The target is a bacterial adenine-specific, site-specific DNA methyltransferase, possibly a single domain of it: MNQHNLSSFIWSVADLLRGDYKQSEYGKVILPFTVLRRLDCVLAPTKEAVLKEKQKREDAGINPEPFLLKKSGLLFYNTSPLDIKKLMGDQDNIAENMFSYIDAFSPAVRDIFECFDFHTQVQRLDKAGLLYLVTEKFANIDLHPEFVSTGVA

The starting design is an 80-residue minibinder: MSELGRLWEEFIGLLLKLLKVRREIKQLLKEDGDEEEIAEKVKEAKRIIKKIVKVMKKIVKEMERIIEEGEEEEEEEEES

This is the structural model for those sequences.
Amino acid sequence: MNQHNLSSFIWSVADLLRGDYKQSEYGKVILPFTVLRRLDCVLAPTKEAVLKEKQKREDAGINPEPFLLKKSGLLFYNTSPLDIKKLMGDQDNIAENMFSYIDAFSPAVRDIFECFDFHTQVQRLDKAGLLYLVTEKFANIDLHPEFVSTGVA
Amino acid sequence: MSELGRLWEEFIGLLLKLLKVRREIKQLLKEDGDEEEIAEKVKEAKRIIKKIVKVMKKIVKEMERIIEEGEEEEEEEEES
């Protein structure tokens, strides 16, 4: 991502928040949404397989969790049929669906979002009428993990 | 690569390392692993969290700089 595209994106999100957030508070929104979008992008290639595996193991009465990590090929999973782009399809229920999506992450990832106090920020954005608009900004940016794999190595 | 892009890469990498350490702790607990080994993994997780906080502060500062530059450009356009 080149510098101008990222700066324009950050500025566009800041512009949405300016009336309801102080500049010192923008990180409370931008940081967890960036994490959420990055994890959402990383989940996409294996999401359908993970959901099928969950159903298979639950139908057999077996705890699916060990199999979900294996099927995702990641250190985490998400068991919701939603993703960030699908949240855009139900504007009236976006807050409820966002909570459902976040709560469907594997436990360690849920802990990360609790550290961000993200449920509170989602509620604040929803009350301000901004949740859909902010989520839409992040849904349209590609945060695929090319830089993440470099940083982990 | 921009400074913000570099900081985001570092931030995400640290989050993934934290997830790895937490998974290792969970595995040790399931296997009734050595309490001293678990304690060392918890210490590692705490060190990673401290690094995450430091990088987050740098990201916030860089975002504030970018926003201030955008506002200055907007003011100049209005004046011209």

The site is a mostly helical surface where the target's hydrophobic Ile10, Leu31, Val35, Leu75, Ile112 and Phe116 lie alongside its charged Arg18, Arg38 and Asp111. The binder lays two helices across it. All structures and shifts in binding described here come from computation, not experiment. Each mutant is built from and compared with the working design, the best so far.

## Mutant 1

Glu9→Ala with Glu71→Val is predicted to impair binding. The binder's Glu9 only grazes the target, but Glu71 forms a salt bridge with target Arg18 that valine cannot make. That loss is a plausible cause, although the mutant's position on the target is uncertain.

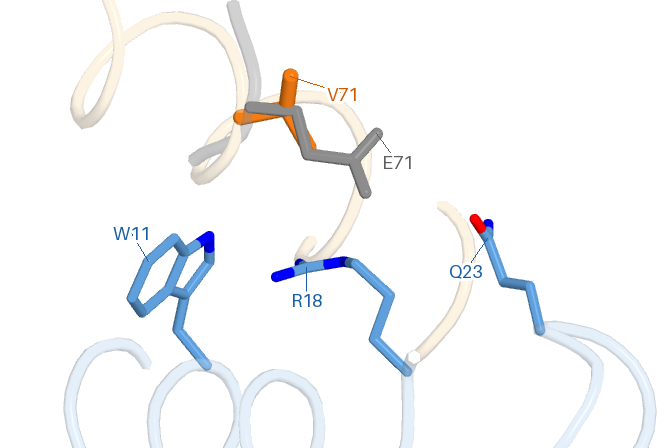
Glu71→Val, overlaid on the earlier pose near target Trp11, Arg18 and Gln23, with the old side chain gray, the new one orange and target residues blue. Throughout, dashed lines are the polar contacts of just the one model drawn; only those that persist from model to model count as bonds in the text.

## Mutant 2

The mutant carrying Ile12→Lys and Met63→Leu is predicted to bind more weakly, and no reliable complex emerges. Ile12, on the first helix, rests against target Arg38, which might repel a lysine. Met63, on the second, touches target Ile10 and Ile30, where branched leucine may fit less easily.

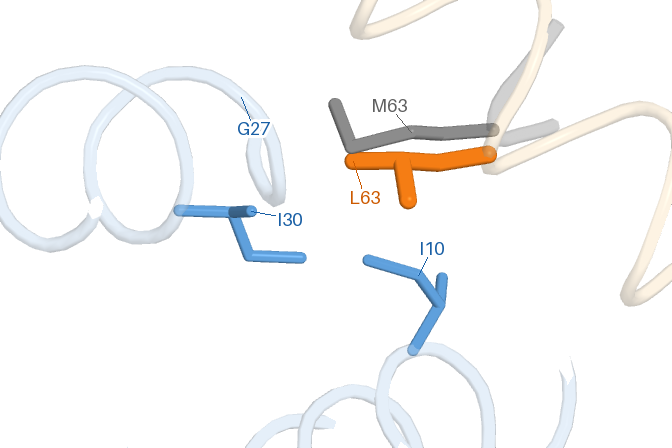
Met63→Leu, overlaid on the earlier pose near target Ile10, Gly27 and Ile30.

## Mutant 3

Leu15→Ala and Glu71→Ala together are predicted to diminish binding. Alanine is probably too short to replace Leu15 against target Val35 and Ile112, and it lacks Glu71's charge for target Arg18. The new arrangement is unresolved, and either loss could be responsible.

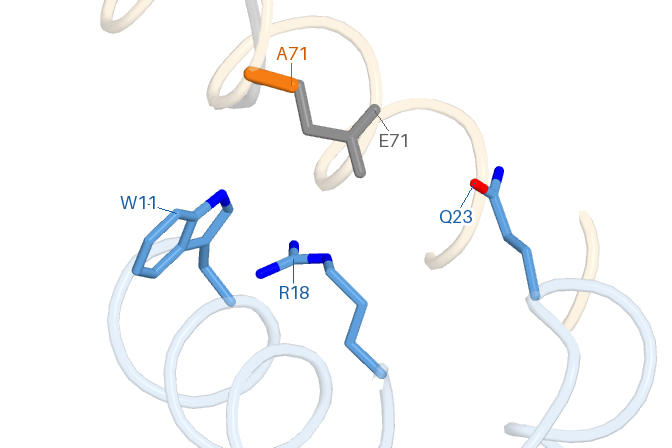
Glu71→Ala, overlaid on the earlier pose near target Trp11, Arg18 and Gln23.

## Mutant 4

With Ser2→Val and Arg65→Ser, the binder is predicted to bind more weakly and cannot be placed reliably. Ser2, in the opening loop, touches target Gln3, while Arg65 has no lasting partner on the target. These contacts do not explain the result.

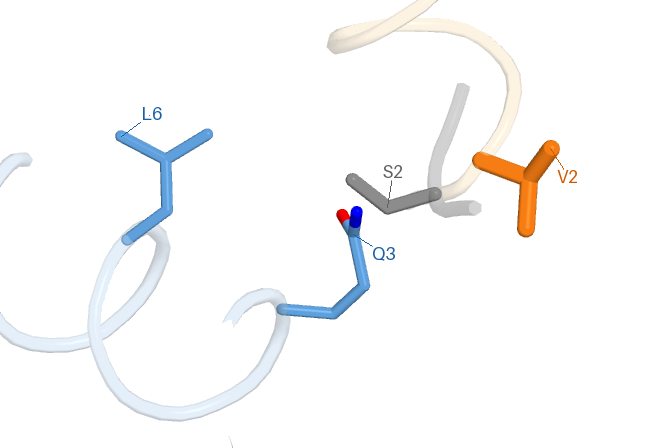
Ser2→Val beside target Gln3 and Leu6.

## Mutant 5

Leu19→Ala plus Met63→Leu is predicted to impair binding, leaving the pose in doubt. Leu19 sits among target Leu75, Ala108, Val109 and Ile112, a hydrophobic pocket that alanine would probably underfill. Met63→Leu also appears in mutant 2, so it may share the blame.

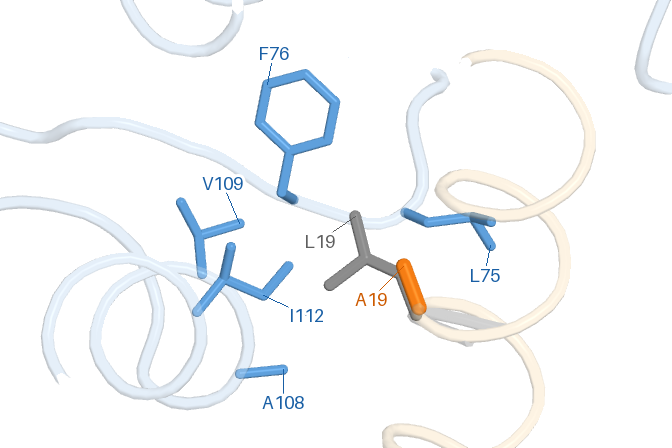
Leu19→Ala, overlaid on the earlier pose near target Leu75, Phe76, Ala108, Val109 and Ile112.

## Mutant 6

Combining Glu9→Val, Leu19→Gln, Lys20→Thr and Gly70→His is predicted to diminish binding. Of the original residues, only Leu19 makes more than glancing contact. No dependable structure results, but a polar amide in its hydrophobic pocket is the likeliest liability.

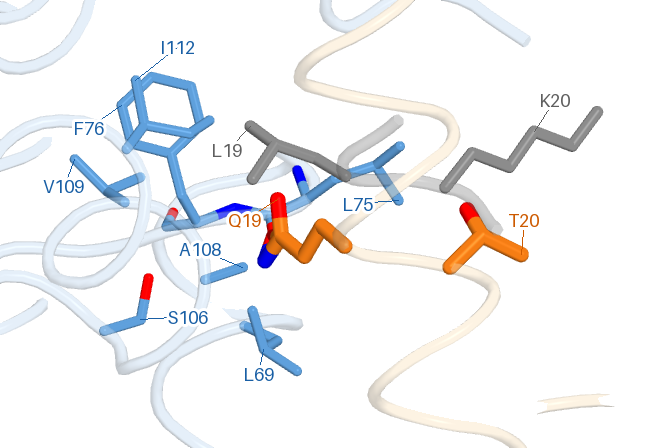
Leu19→Gln and Lys20→Thr near target Leu69, Leu75, Ala108, Val109 and Ile112.

## Mutant 7

Val60→Tyr with Glu62→Gln is predicted to improve binding. On the second helix, Val60 scarcely reaches target Gly27 and Leu31, whereas tyrosine settles against both. Glycine has no side chain and plausibly leaves room for the ring. Target Leu31 also trades contact with the binder's Trp8 for Phe11.

Position 62 stays off the interface, making tyrosine the likelier contributor, though it is not tested alone. Both changes enter the working design.

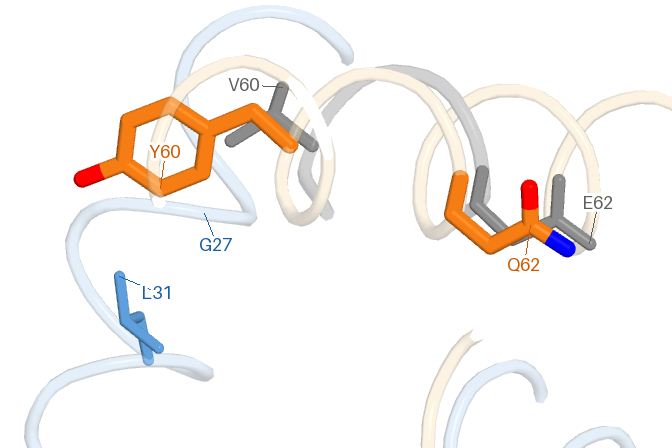
Val60→Tyr and Glu62→Gln, with target Gly27 and Leu31.

## Mutant 8

Leu19→Ile paired with Glu69→Thr is predicted to impair binding, and the docking becomes uncertain. Glu69 has no stable target contact. Isoleucine matches leucine's size but branches nearer the backbone, suggesting that the pocket around target Val109 and Ile112 is sensitive to shape.

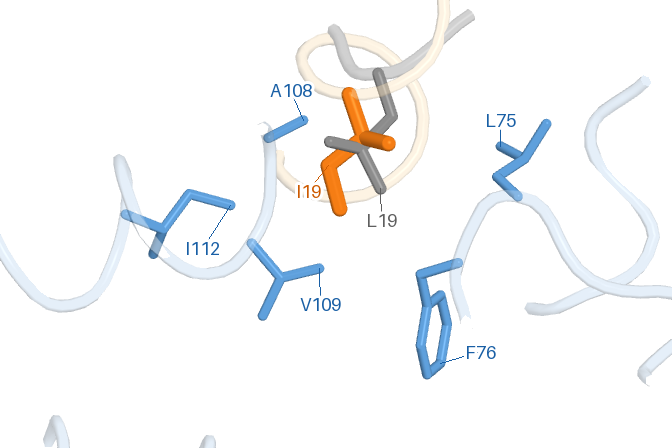
Leu19→Ile near target Leu75, Phe76, Ala108, Val109 and Ile112.

## Mutant 9

The Leu15→Tyr, Lys20→Trp mutant is predicted to bind much more weakly. In the working design, Leu15 lies against target Ile112 and Lys20 brushes target Leu75. Two large rings may crowd this stretch of the first helix, but there is no trustworthy model to confirm it.

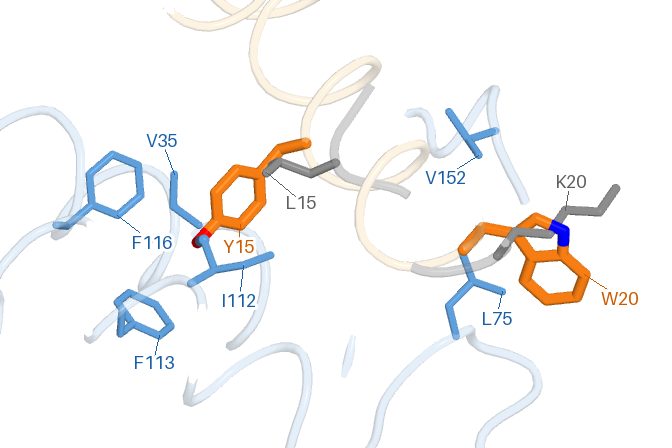
Leu15→Tyr and Lys20→Trp near target Val35, Leu75, Ile112 and Phe116.

## Mutant 10

Glu9→Asn and Ile66→Ser are predicted to diminish binding sharply, with no settled placement. Glu9 now forms a salt bridge with target Arg38, and Ile66 covers target Ser7 and Ile10. Asparagine gives up the charge and serine the hydrophobic bulk, so both may contribute.

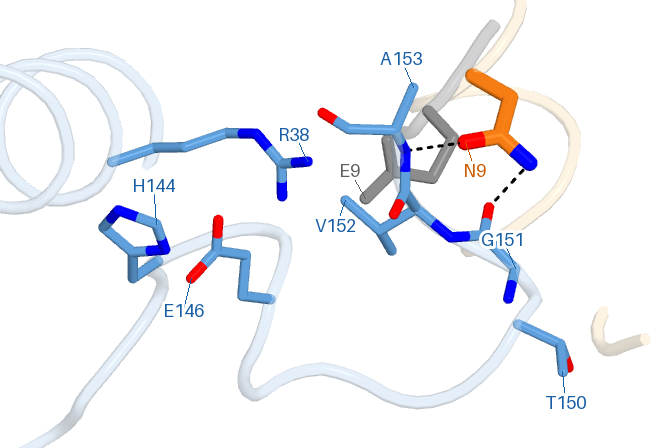
Glu9→Asn near target Arg38, His144 and Glu146.

## Mutant 11

Together, Phe11→Asn and Arg22→Gln are predicted to impair binding. Phe11 nestles among target Leu31, Val35 and Phe116, a poor setting for a small polar amide. Glutamine cannot keep Arg22's salt bridge with target Asp111. The mutant's pose is unclear, and the two effects cannot be separated.

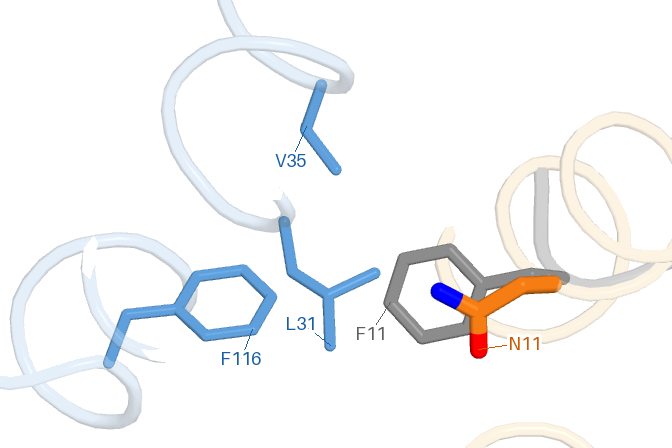
Phe11→Asn near target Leu31, Val35 and Phe116.

## Mutant 12

With Leu19→Phe and Tyr60→Trp, the binder is predicted to bind far more weakly and has no convincing fit. Phenylalanine may overfill the pocket at target Val109 and Ile112, and tryptophan may exceed the space over target Gly27 and Leu31.

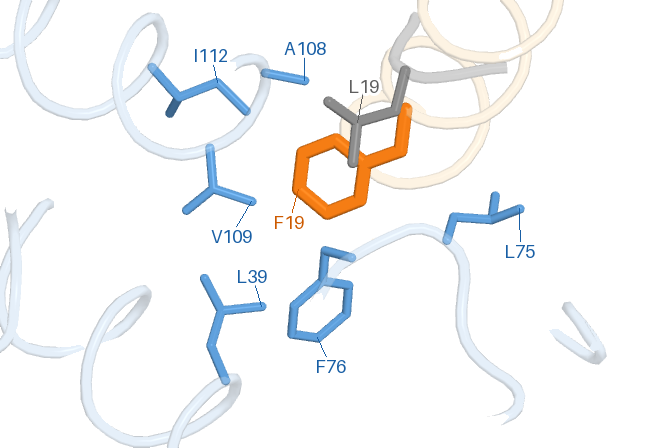
Leu19→Phe near target Leu39, Leu75, Phe76, Val109 and Ile112.

## Mutant 13

Leu15→Phe plus Glu68→Asn is predicted to impair binding severely, leaving the complex ill defined. As in mutant 9, a ring may be too bulky beside target Ile112. The shorter asparagine may also miss Glu68's hydrogen bond to target Gln23.

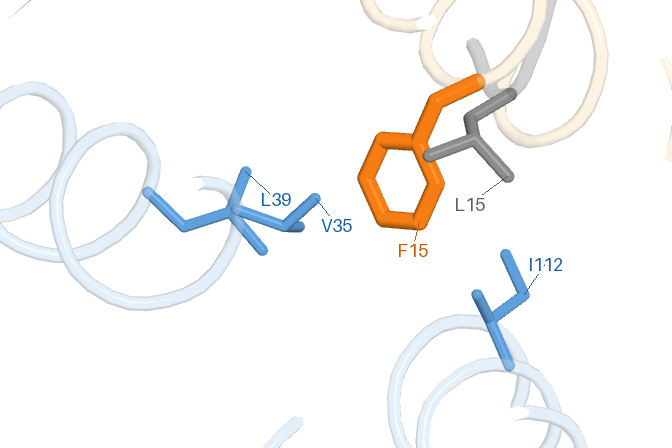
Leu15→Phe near target Val35, Leu39 and Ile112.

## Mutant 14

Glu9→Gln with Leu19→Val is predicted to diminish binding greatly. Glutamine keeps Glu9's shape but not its charge for target Arg38, and valine probably reaches less deeply into the pocket beside target Leu75. Lacking a reliable structure, both explanations remain inferences.

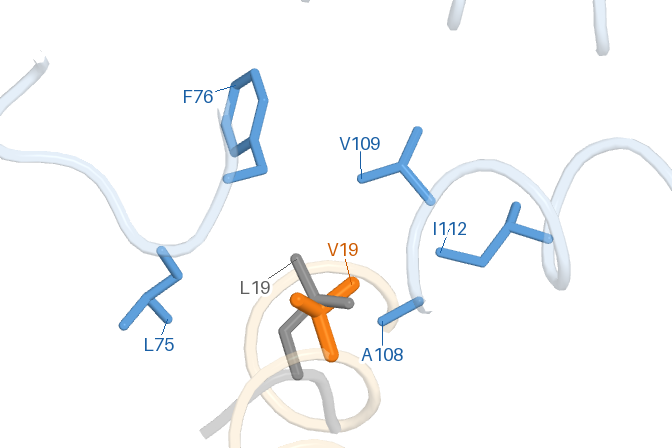
Leu19→Val near target Leu75, Phe76, Ala108, Val109 and Ile112.

## Mutant 15

Arg22→Lys with Met56→Lys is predicted to boost binding greatly. Arg22 touches target Ala108 and pairs with Asp111, whereas Lys22 keeps the charge but only skims that aspartate. Lys56 retains methionine's contact with target Leu31, presumably through its carbon chain, but loses target Phe116. The binder's Glu68 also loses its hydrogen bond to target Gln23.

These thinner contacts do not account for the gain. Both lysines are carried forward.

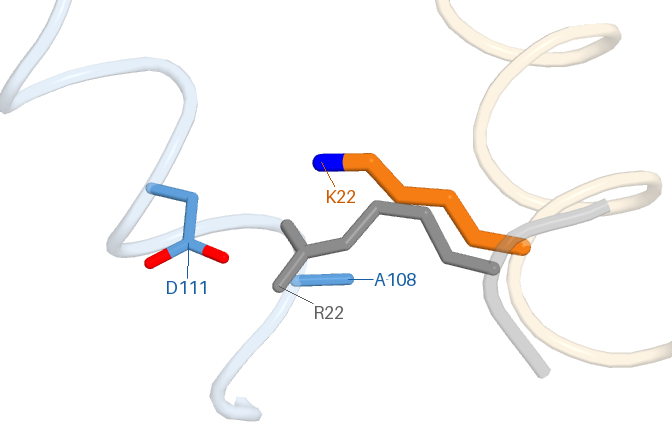
Arg22→Lys beside target Ala108 and Asp111.

## Mutant 16

The combination of Gly5→Phe, Glu9→Leu, Leu15→Trp and Ile67→Leu is predicted to bind much more weakly. Phe5 gains packing on target Met1, Leu6 and Phe147, but Leu9 exchanges the salt bridge to target Arg38 for contact with Phe147. Trp15 shifts from target Val35 to Cys115 while keeping Ile112, and Leu67 swaps target Ile10 for Trp11.

The binder's Leu19 and Ile66 also lose target Leu75 and Ile10, respectively. The new hydrophobic contacts apparently fail to offset the disturbed ones.

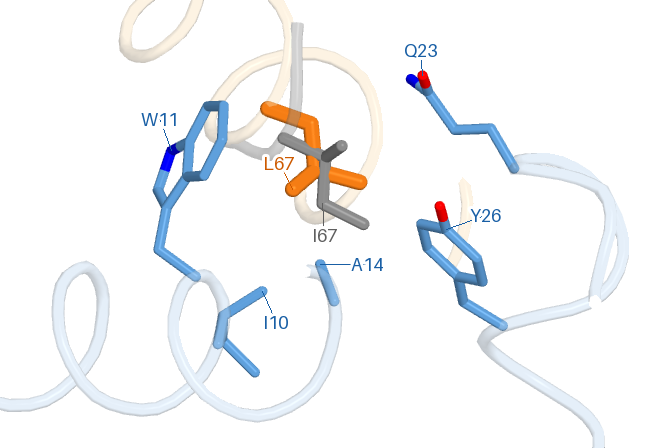
Ile67→Leu among target Ile10, Trp11, Ala14, Gln23 and Tyr26.

## Mutant 17

Gly5→Ala and Glu44→Leu are predicted to leave binding essentially unchanged. Alanine, like glycine, only grazes target Leu6, and position 44 remains out of contact. The binder's Ile66 picks up target Trp11 without evident benefit. Neither change is kept.

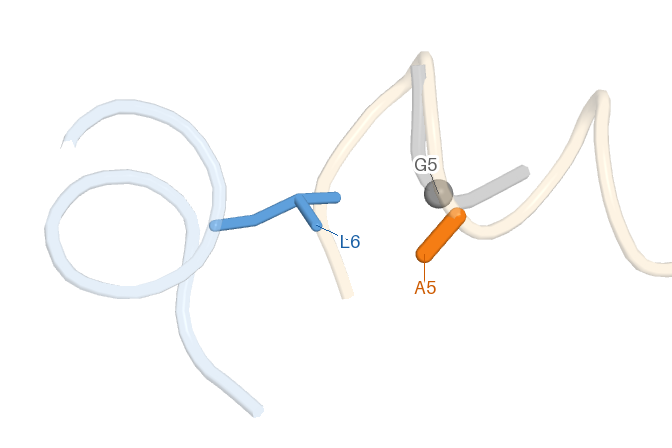
Gly5→Ala beside target Leu6.

## Mutant 18

A mutant bearing Met1→Ser, Glu3→Leu, Ile12→Phe and Lys17→Gln is predicted to bind more tightly. Ile12 touches only target Arg38, while phenylalanine also covers Thr34 and Val35. The other changed positions make no lasting target contact before or after. The ring's broader packing is therefore the probable source, though it is not isolated. All four changes join the working design.

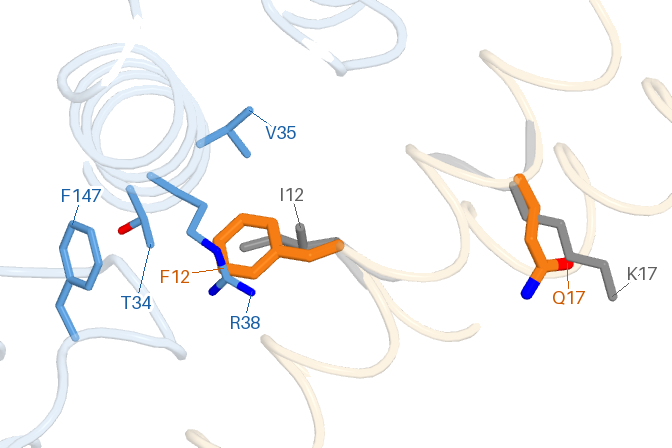
Ile12→Phe and Lys17→Gln, with target Thr34, Val35, Arg38 and Phe147.

## Mutant 19

Ile66→Asn, Ile67→Gln, Glu68→Gln and Glu74→Met are together predicted to impair binding strongly. Asn66 gives up target Ser7 and Ile10 and merely brushes Trp11. Gln67 keeps target Gln23 but loses Ile10, Ala14 and Tyr26. Contacts at positions 68 and 74 remain minimal.

Elsewhere the binder's Trp8 gains contacts, while Leu4, Phe12 and Ile59 lose some. The polar amides probably loosen the second helix's hold on a largely hydrophobic patch.

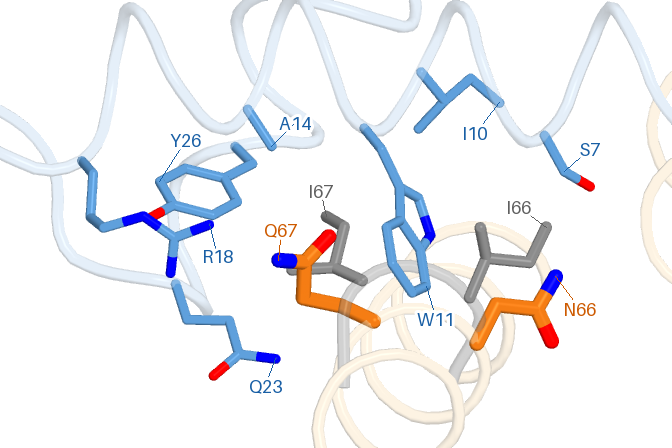
Ile67→Gln and Ile66→Asn near target Ser7, Ile10, Trp11, Ala14, Gln23 and Tyr26.

## What the predictions favor

The best design overall is mutant 18, which includes the changes from mutants 7 and 15. It has a confidently modelled interface and is predicted to bind far more tightly than the start.

Final sequence: SSLLGRLWEEFFGLLLQLLKVKREIKQLLKEDGDEEEIAEKVKEAKRIIKKIVKVKKKIYKQMERIIEEGEEEEEEEEES

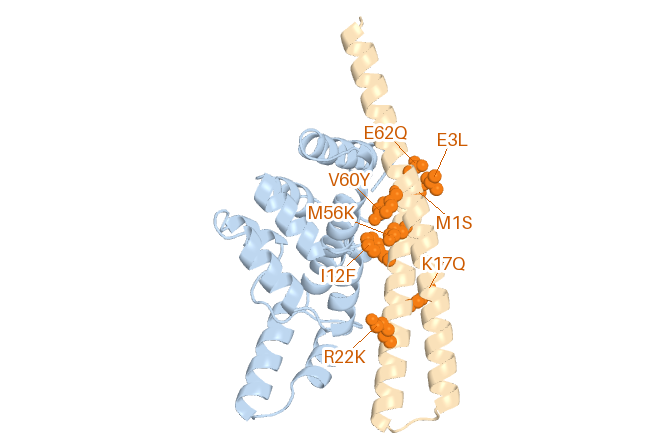
The final complex, with the target pale blue, the binder pale orange and side chains that differ from the start as orange spheres.

Because changes always come in groups, preferences at single positions are inferred. On the binder's first helix, the predictions favor phenylalanine at 11 and 12 around target Val35, leucine at 15 against target Ile112, and leucine at 19 in the neighboring pocket. Leu4 and Trp8 cover target Leu6 and Ile10. On the second helix, they favor Tyr60 over target Gly27 and Leu31, Met63 against target Ile30, and isoleucines at 66 and 67 around target Ile10.

Complementary charges complete the final interface: the binder's Glu9 and Glu71 pair with target Arg38 and Arg18, and Lys22 now forms a salt bridge with target Asp111. Lys56, introduced alongside Lys22, lies against target Leu31.

The predictions argue against removing those charges, placing lysine at 12, or putting polar side chains at 11, 19, 66 or 67. They also disfavor alanine or aromatic rings at 15, and every replacement tried at 19. Added bulk appears useful where the target leaves room, as at 12 and 60, but not where leucine already fits.